Tuning a nanobody against an adenine-specific DNA methyltransferase

The starting design is a 123-residue nanobody that sits on a largely helical patch of a site-specific DNA-methyltransferase (adenine-specific) from Actinomycetes. All structures and outcomes here are computed, not measured, with each modelled complex judged at its interface.

Target: MSQIEPYVPRRFRTYVEPFVGGGSLFLHLQPVQAVLNDACIPLVEVWRAVRDDPDGVYAEATRRPLAKEAYYAARAERGGSASERGGRFIYLNKGAFNGLYRVNLKGEFNVPWGAPKSSFIADLDNLRAISEIASTERVELMHGDFQAAMDVAGDGDFVFVDPPYVTSHNNNGFIEYNEKIFSWHDQIRLAASVRAAARRGATLLVTNARHSSISDLYAGFETVVLERPSTIAAAPGKRGRVEELLVIAKEH

Starting design: EVQLLESGGGEVQPGGSLRLSCAASGFTVSSYQMSWYRQAPGKQREWVSVIRRNGNTLYAESVKGRFTISRDNAKNTLYLQMSSLRAEDTAVYYCVRREIPLFLIDPDEGNYWGQGTLVTVKP

Folding the sequences together gives this model.
Amino acid sequence: MSQIEPYVPRRFRTYVEPFVGGGSLFLHLQPVQAVLNDACIPLVEVWRAVRDDPDGVYAEATRRPLAKEAYYAARAERGGSASERGGRFIYLNKGAFNGLYRVNLKGEFNVPWGAPKSSFIADLDNLRAISEIASTERVELMHGDFQAAMDVAGDGDFVFVDPPYVTSHNNNGFIEYNEKIFSWHDQIRLAASVRAAARRGATLLVTNARHSSISDLYAGFETVVLERPSTIAAAPGKRGRVEELLVIAKEH
Amino acid sequence: EVQLLESGGGEVQPGGSLRLSCAASGFTVSSYQMSWYRQAPGKQREWVSVIRRNGNTLYAESVKGRFTISRDNAKNTLYLQMSSLRAEDTAVYYCVRREIPLFLIDPDEGNYWGQGTLVTVKP
């Protein structure tokens, strides 16, 4: 976030995030008008549950010990109220290997126990703050393909585009009947949509993996290499540093 | 560099008042959610109050009506006005610049904490 903030426009109309995820930039900016989208239904359900019942989400997220047996029991659960599903998602995300989880083609969360060092799962004040921010009347939560959210963006709008990184096999994607791994064809569609929104007068910041295939898709826009320390040296052969690409898309 | 420097702590009789200050540098106080936390000896750290970026304030039930959080943008300073103090208010009070992550990895990730100022309410 700190490396992106210098490129955020000082003023903008609608804030648009087609791949909201955990929404770190949205929550930092707290814009008065926003459109937030994600293709992952369980993730959007977390947002709605926290907006509507932060205390219930907190209670469900924290009622289980953060331990291997409890993690796998929670991973096997199905159904429940919106707050129960949202809280379970937060719990599983904390306990999961690498902190994010993926869903196989049958819509099952199958990420193994990650043995996190911290037992801290959720913060009630944070969830209440998110509830207030997301309950602002001009904040819209959508579920679906990124294109519908991108189409909202026009003159004077600001878009933050943080898609799944798909340049090699990675474990960050969700796979469900209506939720696909973000494909190379989706990368091409996204780049075209970014160009179209820039032509409509939007300013867009696009993050992605640092790879020549990605930088080629965005040829003509300014790009910046971002570098962040690896918080966990879990993968052999890549230690201490992760590089990302930031694309700054706008017309002058 | 972000720095938060608390002051104003001390000893006070039950029913008394104190005003805590938190001088901030390296950032603008009004651009962030700012909070007060406290930790009594041997107890878990406890949220006390927050002033949100839009100016909205919230308080823990145990201090509601007795404590007032505020900020002075010209001095880049956060305040906690405490009145009707009780023995159970005895704690080290911390000024905190909060991030608001939906998915926590570390409770201190992205947050900045002051060193704290001790408030002692005599029995």

Numbering runs sequentially along each chain and follows no antibody scheme. In the binder's CDR3 loop, I100, L102, F103 and L104 lie against mostly nonpolar target residues, while R98 pairs with target D123. In CDR2, R52 meets target E132, and R53 hydrogen-bonds to the backbone of target H28 and L29. Y32 in CDR1 rests on target H28, and framework W47 on target D125. Each candidate is made from, and compared with, the best design so far, called the parent.

The first candidate, R52M+I105S, is predicted to be helpful and becomes the parent. In CDR2, methionine gives up the salt bridge to target E132, stays against A129 and E132, and also reaches I133, a reasonable match for a flexible nonpolar side chain. In CDR3, serine keeps the hydrogen bond to target K94, which uses the binder's backbone. Elsewhere, binder Y37 gains a hydrogen bond to target D125, and binder R53 gains bonds to target H28 and Q30. Since the edits come together, neither can take the credit alone.

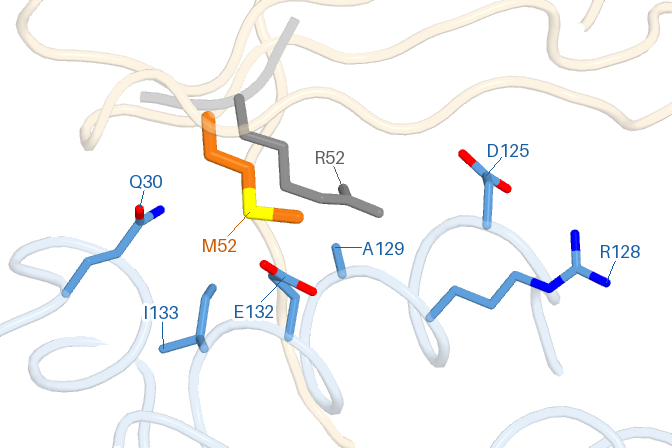
R52M is shown with target Q30, D125, R128, A129, E132 and I133, with the old side chain gray, the new one orange and the target residues blue. The close-ups each come from a single predicted structure, whose polar contacts are dashed; only those that persist from model to model count as bonds in the text.

R98P, in CDR3, is predicted to be very harmful. The parent's arginine forms salt bridges with target D123 and D125, whereas the proline version cannot be placed reliably on the target. Proline removes the positive charge and constrains the backbone, and either could be responsible. The parent keeps its arginine.

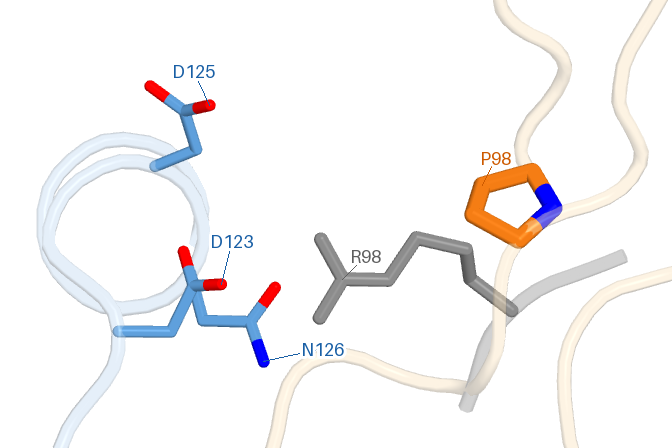
R98P is shown beside target D123, D125 and N126.

For M52Y+F103M, the prediction is strongly harmful, and both edits are dropped. Tyrosine at 52 retains the methionine's partners and adds target Q30. In CDR3, F103 lies against target G22, L43, F89, I90 and N93, of which methionine keeps only F89 and I90. Binder R98 also loses its salt bridge to target D125. A broad aromatic ring plausibly fills this site better than a thin chain, though the tyrosine may share the blame.

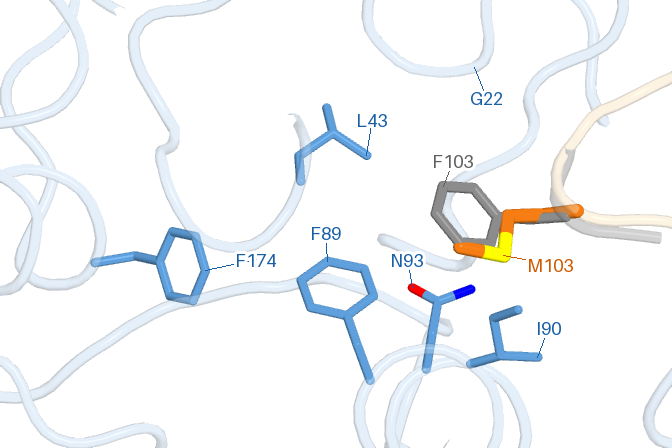
F103M is shown among target G22, L43, F89, I90, N93 and F174.

P107L is predicted to be harmless, with no real gain, so the parent stands. This CDR3 proline rests on target F120, while leucine only grazes target R239. The hydrogen bonds from binder R53 to the target H28 side chain and from binder S105 to target K94 disappear. New contacts, including a bond from binder Y32 to target E5, may offset those losses.

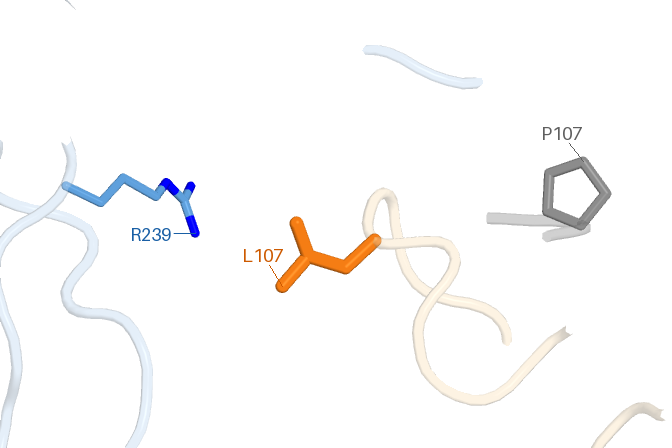
P107L is shown near target R239, with the old binder laid onto the new pose.

Next door, D106N comes out as neutral in the prediction and is not kept. Aspartate and asparagine both merely brush target F120. With no charged partner on the target, this position seems to lose little by giving up its charge.

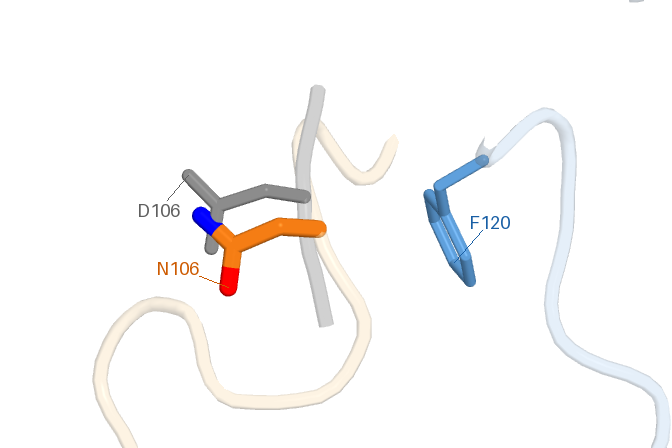
D106N is shown next to target F120.

N54S, in CDR2, is expected to be harmless, leaving the design about level with the parent. The asparagine has a backbone hydrogen bond to target Q30, which serine hardly contacts, and neighbouring R53 loses its bond to the target H28 side chain. These polar contacts appear to be worth little, perhaps because water can replace them. N54 stays.

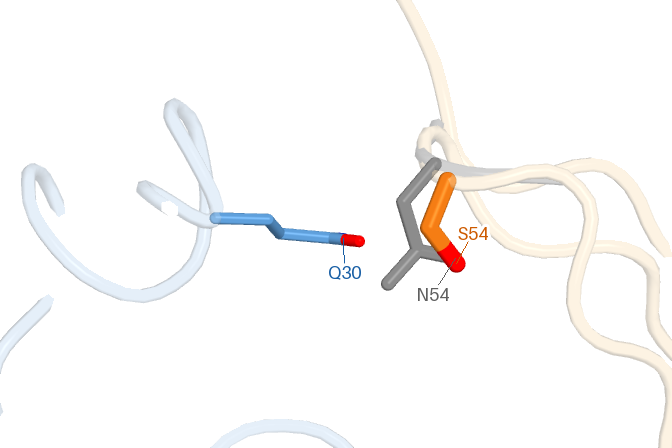
N54S is shown with target Q30.

The pair R53H+N54H is predicted to be harmful and is set aside. In the parent, R53 forms a salt bridge with target E5 and hydrogen-bonds to both the backbone and side chain of target H28. Histidine loses these, though it holds on to target Q30 and bonds to the backbone of L29. At 54, the backbone bond to target Q30 gives way to glancing contact with Q30 and T136. Shorter and mostly uncharged, histidine may be a poor stand-in for arginine, but the two edits cannot be separated.

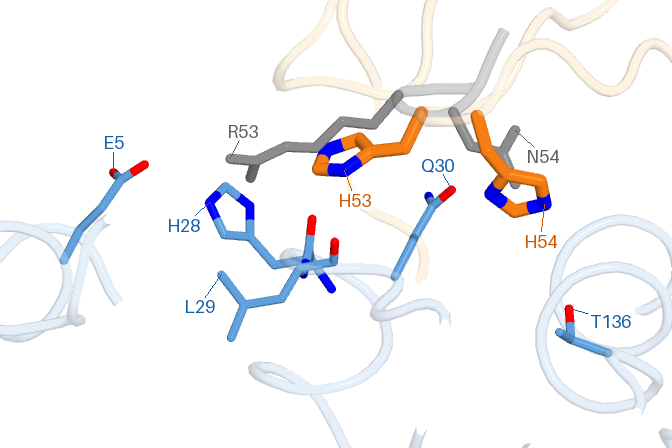
R53H+N54H is shown with target E5, H28, L29, Q30 and T136.

Back in CDR3, L102F is computed to be very harmful, so leucine remains. It nestles against target G22, V46, W47 and I130; phenylalanine keeps G22 and W47 but trades the others for L43. The adjacent binder F103 also loses target G22 and F89 while picking up V46. The likely lesson is that a nonpolar site still has a shape, and a larger group can disturb its neighbour's fit.

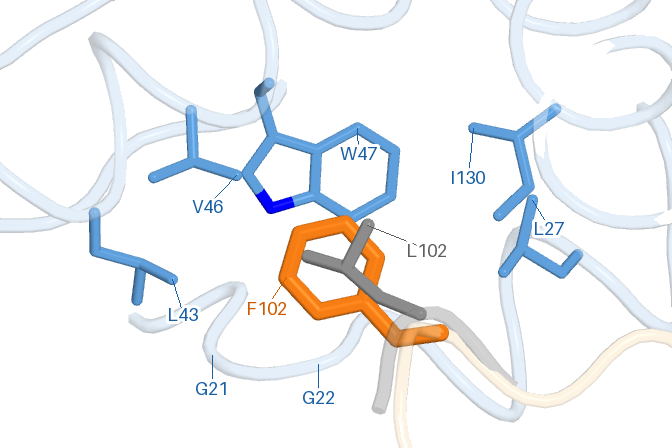
L102F is shown among target G21, G22, L27, L43, V46, W47 and I130.

Q33A, in CDR1, is predicted to be very helpful and is carried forward. Glutamine only skims target Q30, A129 and I133, and alanine skims Q30 alone. Elsewhere, target N126 gains a hydrogen bond from binder R98 and contact with binder L104. These modest changes do not fully explain so large an effect. Trimming a polar side chain that lacks a good partner may let the surrounding loops settle.

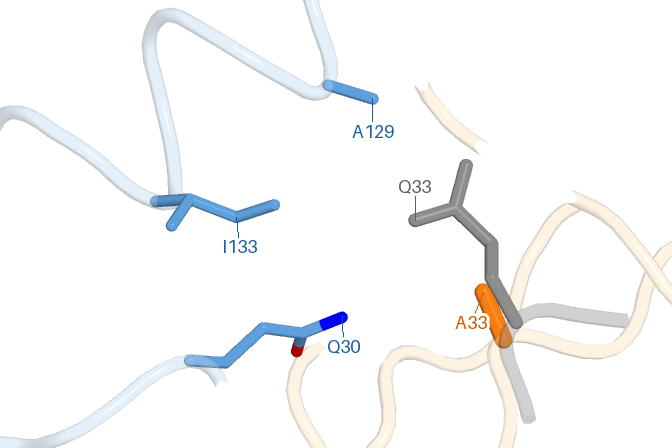
Q33A is shown facing target Q30, A129 and I133.

On this new parent, L102N+L104T is predicted to be severely harmful, and neither edit is kept. Asparagine at 102 retains target G22 and gains a backbone hydrogen bond to N126, but loses V46, W47 and I130. Position 104 moves from target F120, D123 and N126 to I90 and N93, with a backbone bond to K94. CDR3 appears to rearrange, and its new hydrogen bonds probably fail to repay the lost nonpolar contact. Each edit's share is unknown.

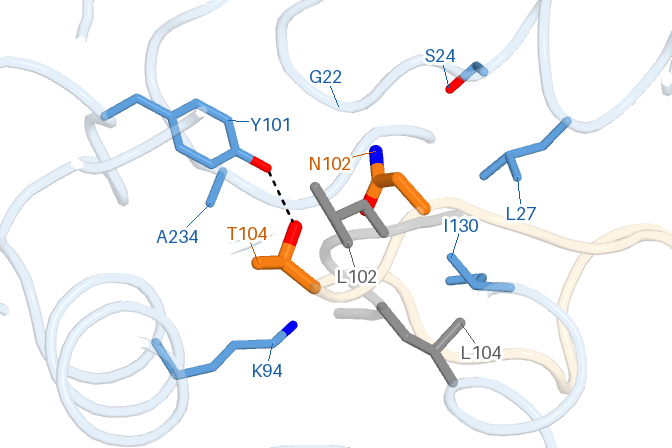
L102N+L104T is shown with the target's G22, S24, L27, K94, Y101, I130 and A234.

L102A is also strongly harmful in the prediction and is discarded. Alanine reaches target G22 but none of leucine's other partners, and binder I100 loses target I130 as well. Farther away, binder R53 loses its links to the target E5 and H28 side chains. Taken together, the larger, polar and smaller replacements suggest that position 102 needs both leucine's shape and its nonpolar character.

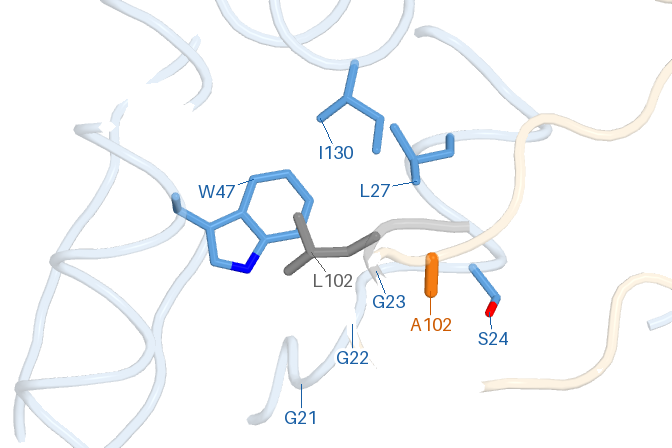
L102A is shown among target G21, G22, G23, S24, L27, W47 and I130.

P101Y is predicted to be helpful and joins the parent. This CDR3 position keeps its backbone hydrogen bond to target N126, and the tyrosine now lies against target S24. Nearby, binder E99 gains a hydrogen bond to target H28, and binder I100 reaches target L27. The added contact seems to outweigh the loss of binder R53's links to the target E5 and H28 side chains and of binder R98's bond to target N126.

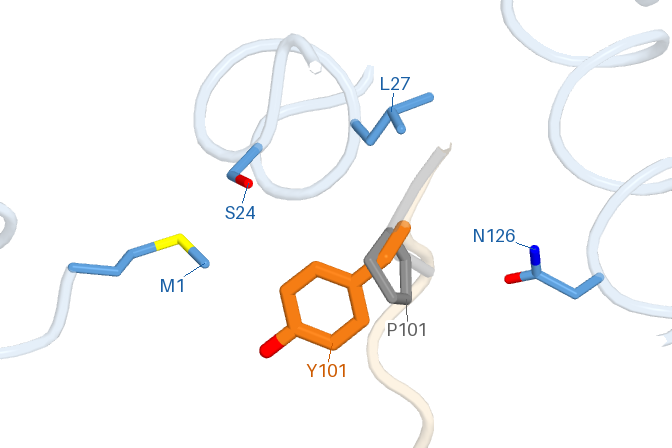
P101Y is shown with target M1, S24, L27 and N126.

In CDR2, L58N is expected to be very harmful, and the parent is unchanged. Its leucine leans on R128 in a target helix, whereas asparagine finds no lasting partner. Arginine has a hydrocarbon stem below its charged tip, which may be why a nonpolar neighbour suits it.

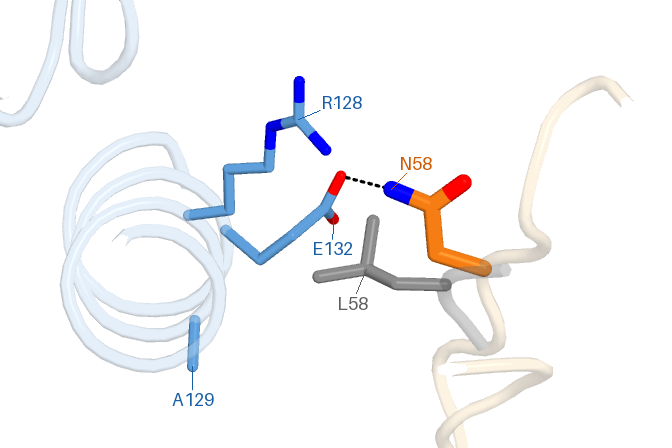
L58N is shown beside target R128, A129 and E132.

L58T is likewise predicted to be very harmful and is not adopted. Threonine loses the contact with target R128 and only just reaches E132, while binder N56 loses both its hydrogen bond and its packing with that glutamate. Both replacements at 58 are more polar than leucine, and probably neither offers the arginine enough nonpolar surface.

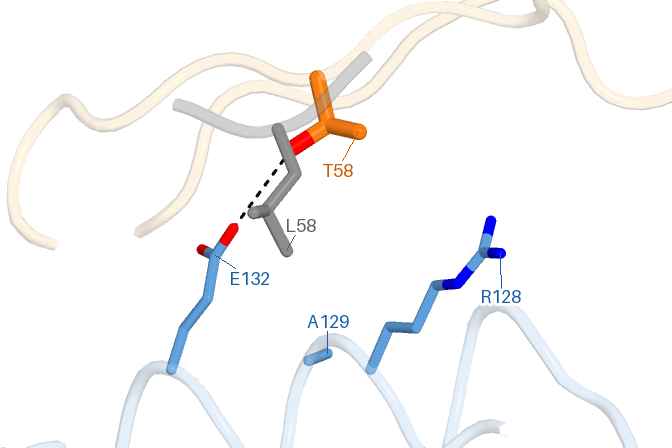
L58T is shown beside target R128, A129 and E132.

The best design overall is the P101Y candidate, which carries Q33A+R52M+P101Y+I105S relative to the start. Together these edits are predicted to be very helpful, and the interface is modelled with confidence.

Final design: EVQLLESGGGEVQPGGSLRLSCAASGFTVSSYAMSWYRQAPGKQREWVSVIMRNGNTLYAESVKGRFTISRDNAKNTLYLQMSSLRAEDTAVYYCVRREIYLFLSDPDEGNYWGQGTLVTVKP

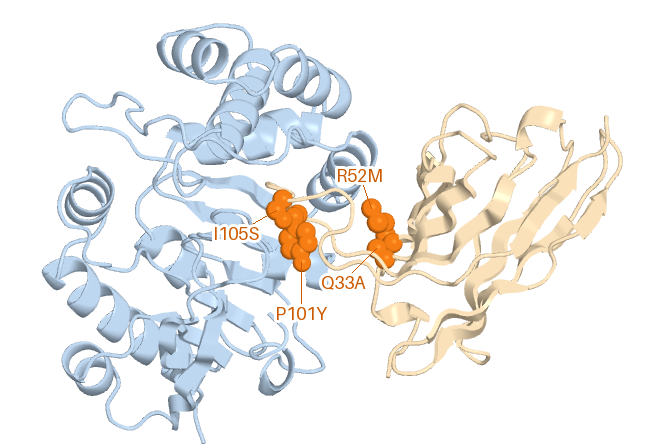
The whole final complex is shown with the target pale blue, the binder pale orange and the side chains that differ from the start as orange spheres.

Against this target, the predictions favor a nonpolar CDR3 core with closely matched shapes. I100 covers target L27, A129 and I130; a tyrosine at 101 meets target S24; leucine at 102 fits target G22, V46, W47 and I130; and phenylalanine at 103 lies against target L43, F89 and I90. Beside that core, they favor arginine at 98 to pair with target D125, leucine at 58 against target R128, and a small alanine at 33. Methionine at 52, arginine at 53 and serine at 105 also belong to the favored set, although, as with F103, the evidence comes only from paired edits.

Binder positions 54, 106 and 107 each tolerate the one replacement tried. The predictions argue against proline at 98, a larger or smaller side chain at 102, and polar replacements for the leucines at 58 or at 102 and 104 together, even where those bring new hydrogen bonds.